# A nanobody meets an SH3b domain

Let's begin with a tryptophan. It sits on a strand of our target, an SH3b domain-containing protein from Streptomycetaceae, and offers its broad ring to a nanobody of 117 residues.

Here is the target: MNCNWDPNRGTTGVSIVTTKSIKLRYGPAAGCGFIGLSDMSVPTQLWAVCKYRNPDSGNTWYYVDPDESTWRKGWIYSGNVKVGSGTIPNC

Here is the starting nanobody: QVQLQESGGGLVEAGGSLRLSCLGSGLVDSINWVGWFRQAPGKEREFVASILTLVGSTNYADSVKGRFTISRDNAKNTVYLQMSSLKPEDTAVYYCAGQIGPGLFVWGQGTQVTVSS

Predicted structure:
Amino acid sequence: MNCNWDPNRGTTGVSIVTTKSIKLRYGPAAGCGFIGLSDMSVPTQLWAVCKYRNPDSGNTWYYVDPDESTWRKGWIYSGNVKVGSGTIPNC
Amino acid sequence: QVQLQESGGGLVEAGGSLRLSCLGSGLVDSINWVGWFRQAPGKEREFVASILTLVGSTNYADSVKGRFTISRDNAKNTVYLQMSSLKPEDTAVYYCAGQIGPGLFVWGQGTQVTVSS
Repeated sequence: MNCNWDPNRGTTGVSIVTTKSIKLRYGPAAGCGFIGLSDMSVPTQLWAVCKYRNPDSGNTWYYVDPDESTWRKGWIYSGNVKVGSGTIPNC
Repeated sequence: QVQLQESGGGLVEAGGSLRLSCLGSGLVDSINWVGWFRQAPGKEREFVASILTLVGSTNYADSVKGRFTISRDNAKNTVYLQMSSLKPEDTAVYYCAGQIGPGLFVWGQGTQVTVSS
């Protein structure tokens, strides 16, 4: 699996809010490394960029924009968030 | 297009109460973060309260904690600010804002709240 994947897509207006204390990852799999040293608090609002279903696990991952002033974009497992209304395109 | 409209402002005596409403229209289902701000004459706009509508989490400025309550009615696309124990220093134009993306906000036109002593 690609653990260094940064999709080049525009950020949507769909909210993604953390429900567990977790970090963003460099790729869309549980084996991919975490970005940074500290977990995001609960709740933290993020913005969806695109989604990816990992065919090995069947799990859905979101590529998210945490806010341009604080952190780089990264990956979060769908089980760690609530997702707002709107369409999230496939990566 | 997303539009926000405040209502419920007016003149009230000190110690009284008002409920402000922020009604959303258009593609409002995508707005998760909603906040109230206020601006008194000659002062900068200041944060009052916010709500993350997906999870119900709220935040308040220290100056209003215990007196103001922010809440939502998603079926009506409306966020409320219940103001109690009002003081003359709460006199301001109150604005609601919805976040539509990173650093991108939609603002209402504002509603005047005047608290007389």

Every structure and binding outcome here is a computer prediction, with nothing measured. Numbering runs sequentially along each chain, without antibody conventions.

Our tryptophan is the target's Trp47, and the binder's Gln99 and Pro102, in CDR3, lie against it. Nearby, target Gln45 hydrogen-bonds to binder Asn32 and Gln99, while CDR2 covers target Val17 and Pro43. Each variant is built from, and compared with, the best design so far, which I call the reference.

## Around the target's Ser85, Val17 and Trp47

We start in CDR1 with Asp29→Ser, where the aspartate just grazes target Ser85. Predicted binding goes down. No reliable pose emerges, and so faint an original contact does not explain the loss.

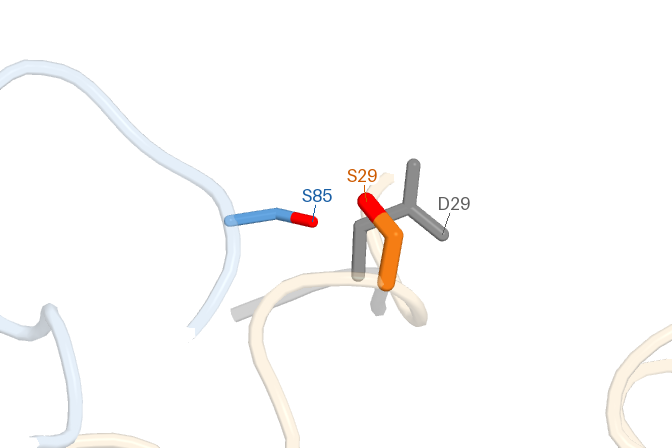
Asp29→Ser beside target Ser85, with the old side chain gray, the new one orange and target residues blue. Here and below, any dashes link polar atoms that lie close in one sampled model; the discussion ignores those that don't recur across predictions.

Now take Leu54→Phe in CDR2. The leucine rests on target Val17, Val83 and Gly84, with a backbone hydrogen bond to Lys82. This substitution is predicted to disfavor binding. The variant's placement is uncertain, but a rigid ring may fit poorly where a branched aliphatic chain sat.

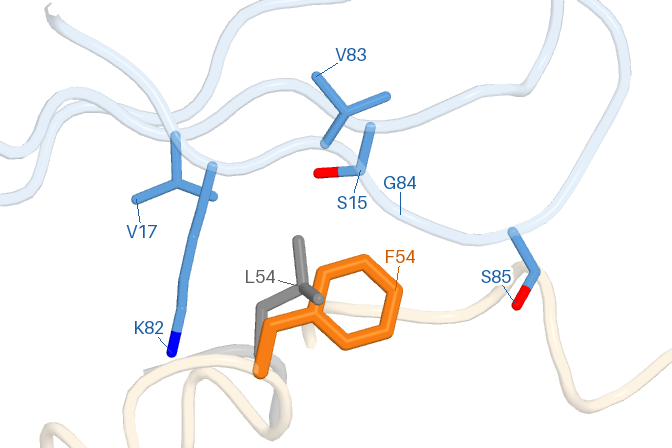
Leu54→Phe among target Val17, Lys82, Val83 and Gly84.

In CDR3, Gly101→Ile adds a side chain to a residue that only brushes target Trp47. Relative to the reference, it is likely detrimental to binding. We get no trustworthy pose; perhaps the loop needs glycine's small size or backbone freedom.

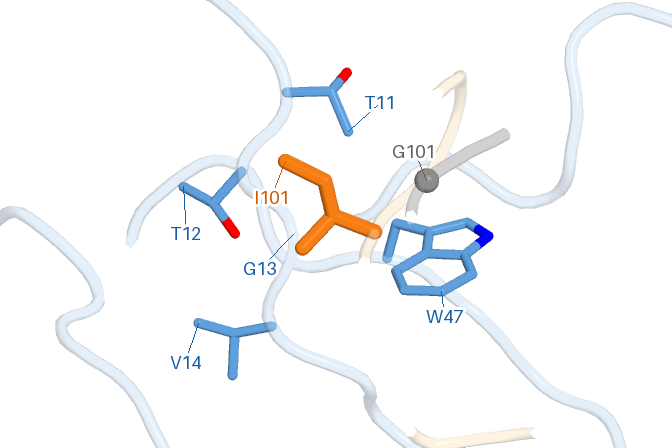
Gly101→Ile, laid onto the reference pose, near target Thr11, Gly13 and Trp47.

The next variant pairs Leu54→Val, on the target's Val17 patch, with Gly101→Leu, at the edge of target Trp47. The modelled complex seems more loosely bound and has no dependable geometry. Valine may reach too little and leucine may crowd the loop, but we cannot separate their effects.

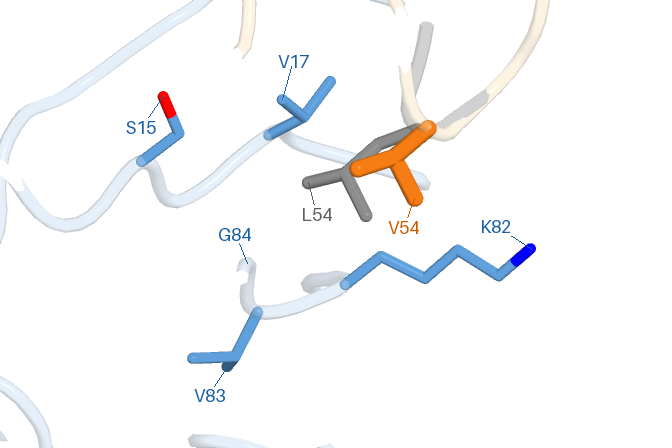
Leu54→Val, overlaid on the reference pose, with target Val17, Lys82 and Val83.

Leu54→Arg puts a long, charged chain where leucine meets target Val17, Val83 and Gly84. What happens to predicted binding is that it drops. The pose is unresolved, though pressing a charge against valines would plausibly cost it favorable contact with water.

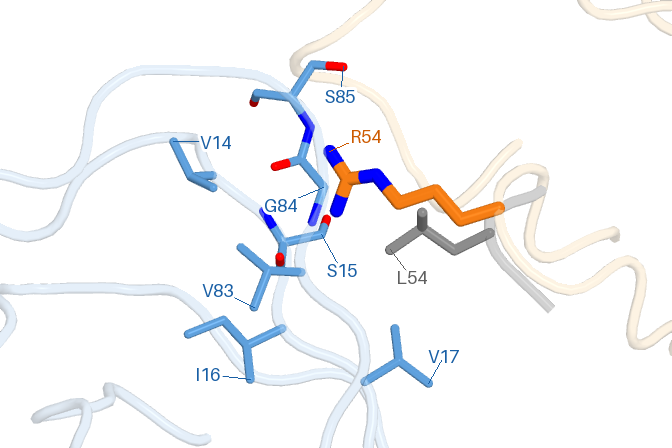
Leu54→Arg, placed on the reference pose, near target Val17, Val83 and Gly84.

## Beside the target's Gln45 and Trp47

Still working from the starting design, we come to Trp33→Arg in CDR1, where the tryptophan scarcely reaches target Gln45. The substitution favors binding in the prediction, and this variant becomes the reference. Arginine makes equally little contact, while binder Leu52 loses its packing on Gln45 and binder Gln99 its hydrogen bond there. The contacts leave this gain unexplained.

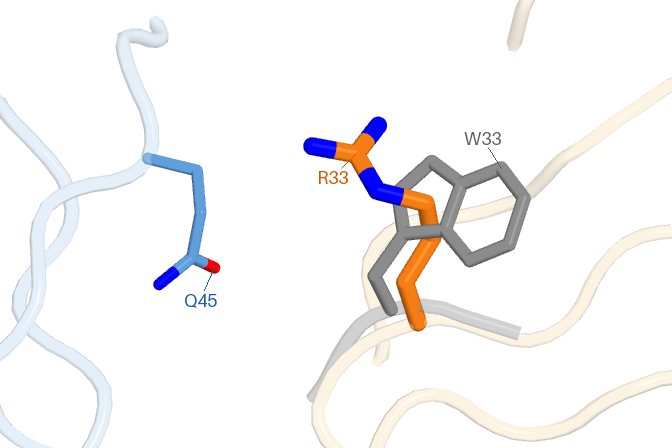
Trp33→Arg beside target Gln45.

Next door is Asn32→Phe. In the new reference, the asparagine hydrogen-bonds to the backbone of target Gly13 and leans on Ser15 and Trp47. Phenylalanine is expected to be detrimental to binding. No convincing pose appears; the ring cannot make that hydrogen bond and may be too large for the space.

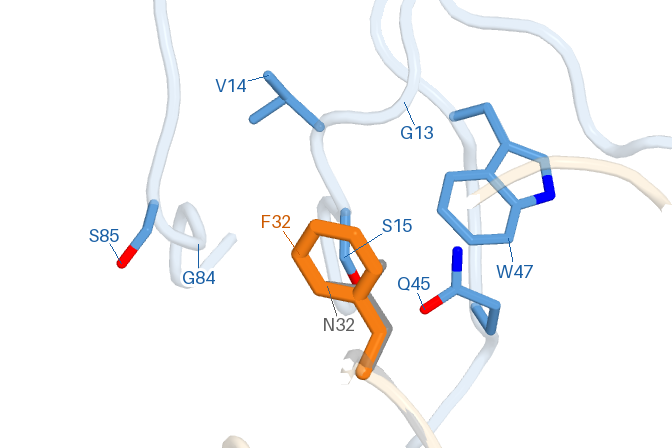
Asn32→Phe among target Gly13, Ser15, Gln45 and Trp47.

Gln99→Phe replaces the CDR3 glutamine lying against target Trp47. With it, the computed complex seems far more loosely bound, and its arrangement is uncertain. Aromatic rings can stack, but they need suitable spacing and angles, which this loop may not provide.

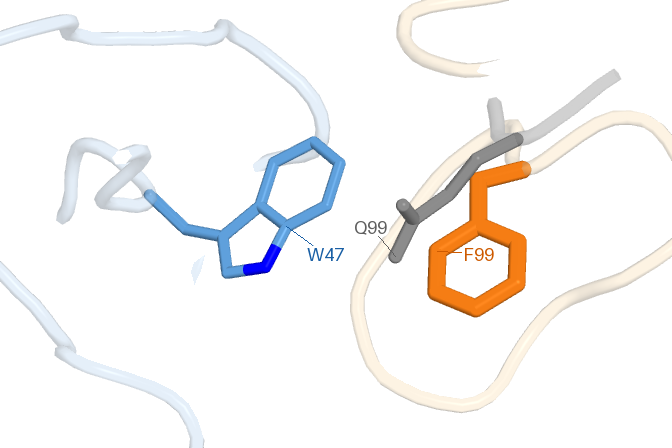
Gln99→Phe next to target Trp47.

## The CDR2 patch and the edge of CDR3

Now consider Leu52→Phe with Ile100→Met. The CDR2 leucine sits against target Pro43, and the CDR3 isoleucine skims target Gly13 and Trp47. Predicted binding falls sharply, leaving no clear pose. Crowding at Pro43 is one possibility, although either substitution could be responsible.

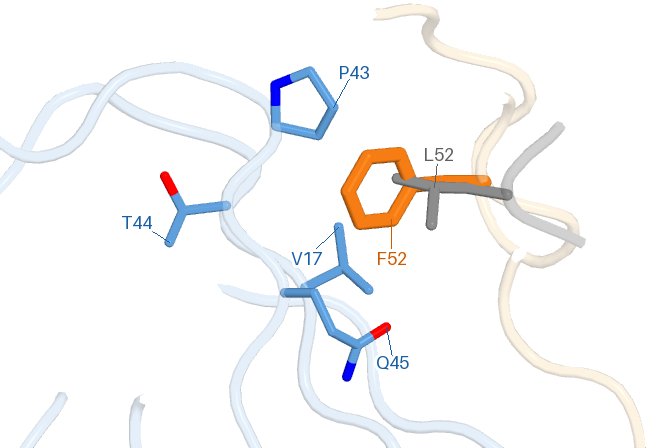
Leu52→Phe near target Val17, Pro43 and Gln45.

Ser57→Ile changes another CDR2 residue touching target Pro43. The prediction is that it strongly disfavors binding. Without a reliable pose, I can only suggest that a bulkier, branched side chain lacks room here, however well its nonpolar surface might suit proline.

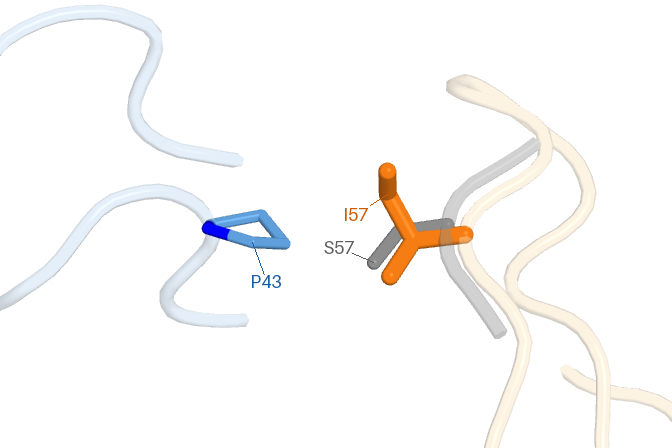
Ser57→Ile beside target Pro43.

Leu52→Phe returns, this time with Leu54→Asp. The first leucine contacts target Pro43; the second covers Val17 and Lys82 through Gly84, with its backbone hydrogen bond to Lys82. The pair is likely very detrimental to binding, and no settled pose results. Aspartate probably suits the valines poorly despite the nearby lysine, but neither substitution is tested alone.

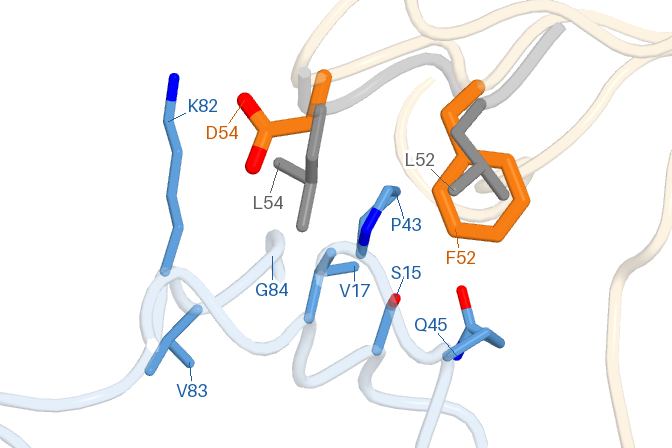
Leu54→Asp and Leu52→Phe, laid onto the reference pose, with target Val17, Pro43 and Lys82.

Ile100→Lys introduces a charge where isoleucine lightly touches target Gly13 and Trp47. The predicted complex seems less tightly bound. Lysine keeps the same glancing contacts, so they offer no explanation; isoleucine might help to shape the binder's own loop.

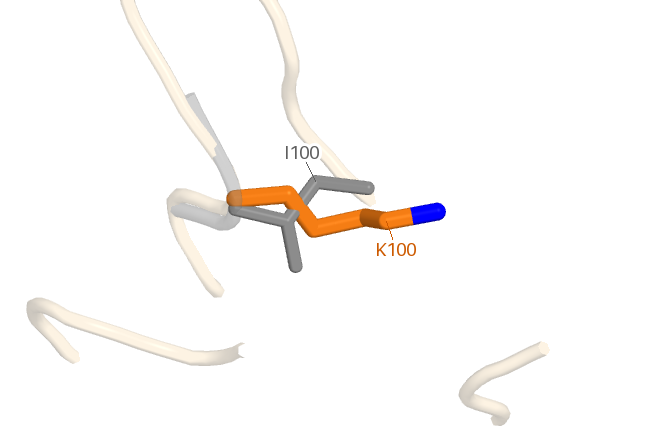
Ile100→Lys, with no target residue close enough to be drawn.

Leu54→Trp brings the largest side chain to leucine's seat on target Val17 and Lys82 through Gly84. Computed binding goes down steeply, and the nanobody has no well-defined placement. Since every replacement at this position has lost, alone or paired, the patch appears to prefer both leucine's shape and its nonpolar character.

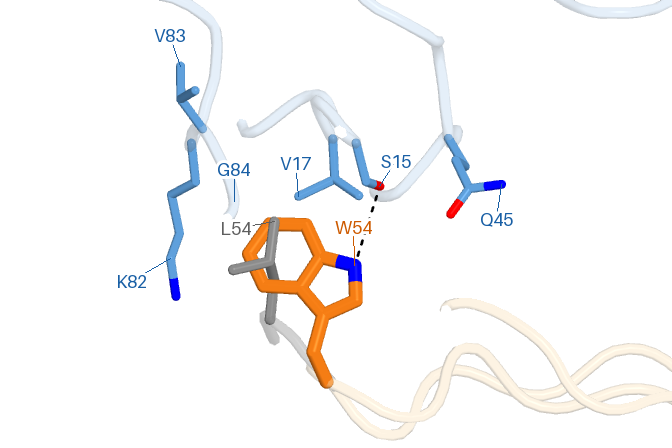
Leu54→Trp among target Val17, Lys82, Val83 and Gly84.

## The target loops bearing Asp67 and Ser85

Here we combine Asp29→Glu in CDR1 with Gly103→Lys in CDR3. The old residues make only marginal contact with target Ser85 and Asp67, respectively. Together the substitutions are predicted to favor binding, and both join Arg33 in the reference.

Glu29 still only grazes Ser85. Lys103, however, lies against Asp67 and forms a salt bridge and a backbone hydrogen bond with it. Pairing opposite charges is a plausible source of the gain, but no variant separates the lysine's contribution from the glutamate's.

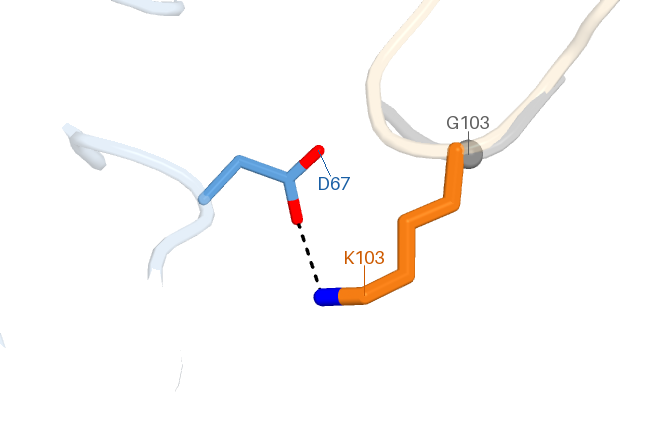
Gly103→Lys beside target Asp67.

## Between the target's Gly13, Gln45 and Trp47

Asn32→Ser shortens the CDR1 residue that currently rests on target Ser15 and Trp47. Relative to the reference, it is likely to be highly beneficial for binding, and we carry it forward.

Serine hydrogen-bonds to target Gln45. Elsewhere, binder Gln99 regains its own hydrogen bond to Gln45, and binder Glu29 settles against target Ser85. My inference is that a smaller polar residue lets the surrounding loops sit better, so its effect extends beyond its own contacts.

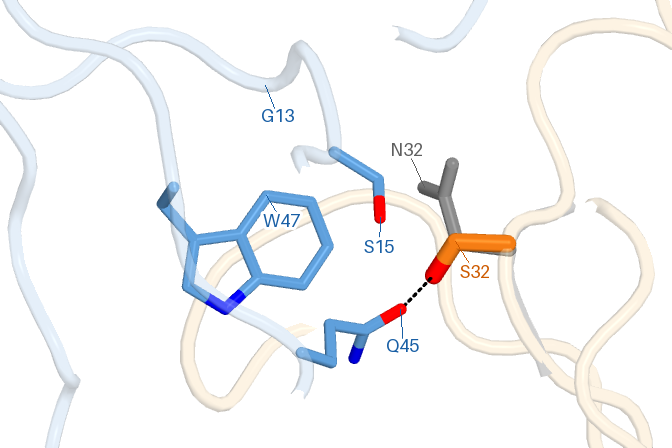
Asn32→Ser among target Gly13, Ser15, Gln45 and Trp47.

Gly101→Tyr adds a ring where glycine brushes target Gly13 and Trp47. With it, the modelled complex seems more loosely bound.

Yet tyrosine lies along target Thr11, Thr12 and Gly13 and hydrogen-bonds to the Thr11 backbone. The binder's Ser32 now touches target Trp47, its Pro102 touches Thr11, and its Gln99 hydrogen-bonds to Asp67. Meanwhile, target Gln45 loses its hydrogen bonds with Ser32 and Gln99 and its packing with Leu52. Making room for a side chain apparently trades a better arrangement for these new contacts.

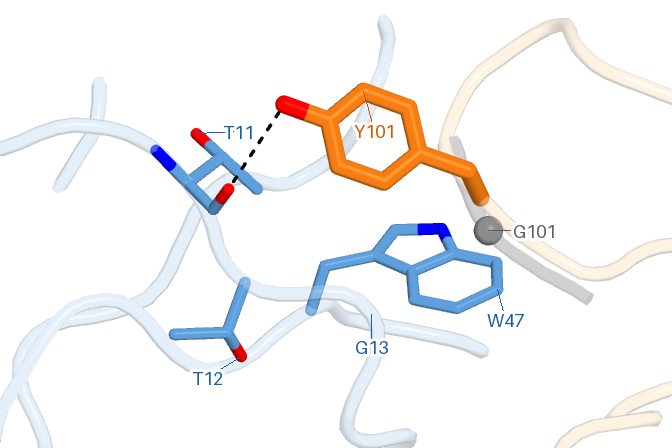
Gly101→Tyr near target Thr11, Thr12, Gly13 and Trp47.

Ser32→Ile puts a nonpolar branch where serine hydrogen-bonds to target Gln45. Predicted binding goes down. Isoleucine does contact target Ser15, Gln45 and Trp47, but its side chain cannot hydrogen-bond. Binder Gln99 also loses its bond to Gln45, and at target Asp67 both Pro102's packing and Lys103's backbone hydrogen bond disappear. Added bulk in CDR1 may therefore unsettle CDR3.

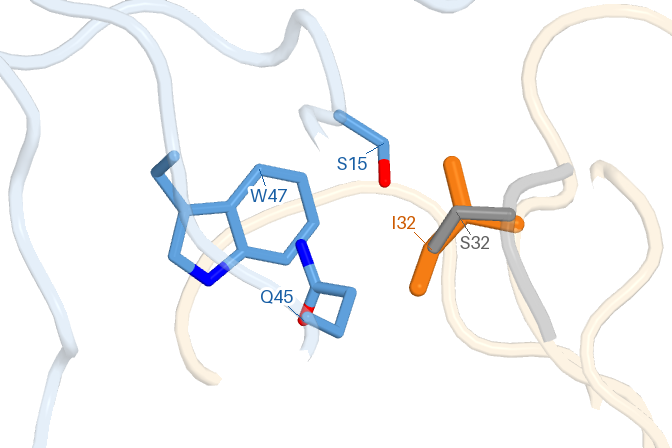
Ser32→Ile with target Ser15, Gln45 and Trp47.

Gly101→Glu places an acid where glycine skirts target Gly13 and Trp47. This substitution is computed to disfavor binding strongly, and it yields no credible pose. Charge may add to the cost, but the losses with isoleucine and tyrosine suggest a broader need for glycine's compactness or flexibility.

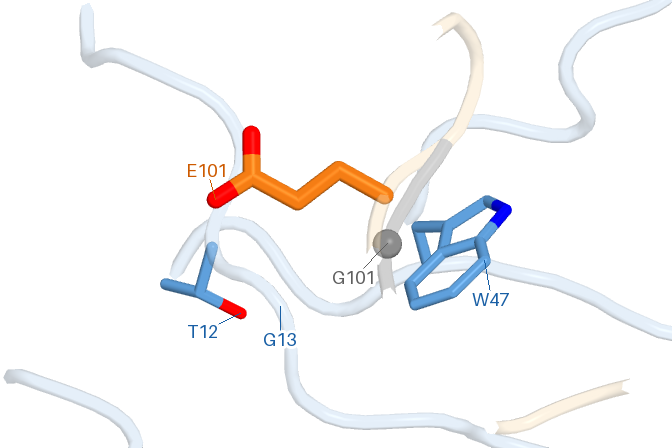
Gly101→Glu near target Thr12, Gly13 and Trp47.

## The whole interface

The best design overall carries Asp29→Glu, Asn32→Ser, Trp33→Arg and Gly103→Lys. It is predicted to bind far better than the start, and its interface is modelled with confidence.

Here is its sequence: QVQLQESGGGLVEAGGSLRLSCLGSGLVESISRVGWFRQAPGKEREFVASILTLVGSTNYADSVKGRFTISRDNAKNTVYLQMSSLKPEDTAVYYCAGQIGPKLFVWGQGTQVTVSS

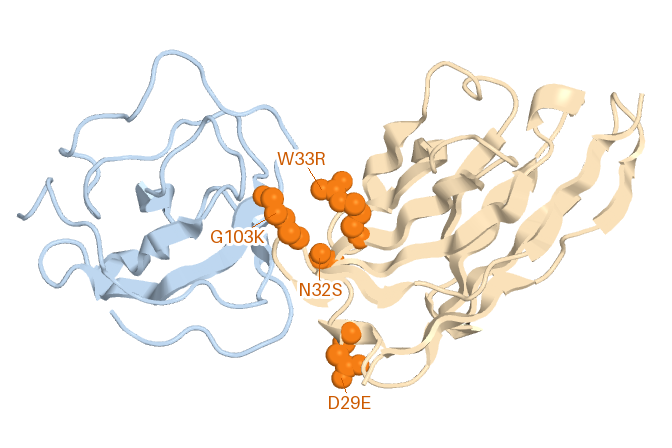
The whole final complex, with the target pale blue, the binder pale orange and side chains that differ from the start as orange spheres.

So what does this target want from a binder? In CDR2, the predictions favor moderately sized aliphatic residues: Leu54 on target Val17 and Lys82 through Gly84, Val55 on Val17 and Pro43, and Leu52 on Pro43 and Gln45. A small Ser57 completes the cover of Pro43.

At target Gln45, they favor polar partners, namely a small serine at binder position 32 and a glutamine at 99, which joins Pro102 against target Trp47. They also favor Lys103 facing target Asp67 together with Glu29 at Ser85, tested only as a pair, and Arg33, for reasons the contacts do not reveal.

The predictions argue against rings or charges at binder position 54, bulky nonpolar residues at 32 or 57, phenylalanine at 99, lysine at 100, and replacing Gly101. Even around a tryptophan, they favor close fit and well-placed polar groups over added hydrophobic bulk.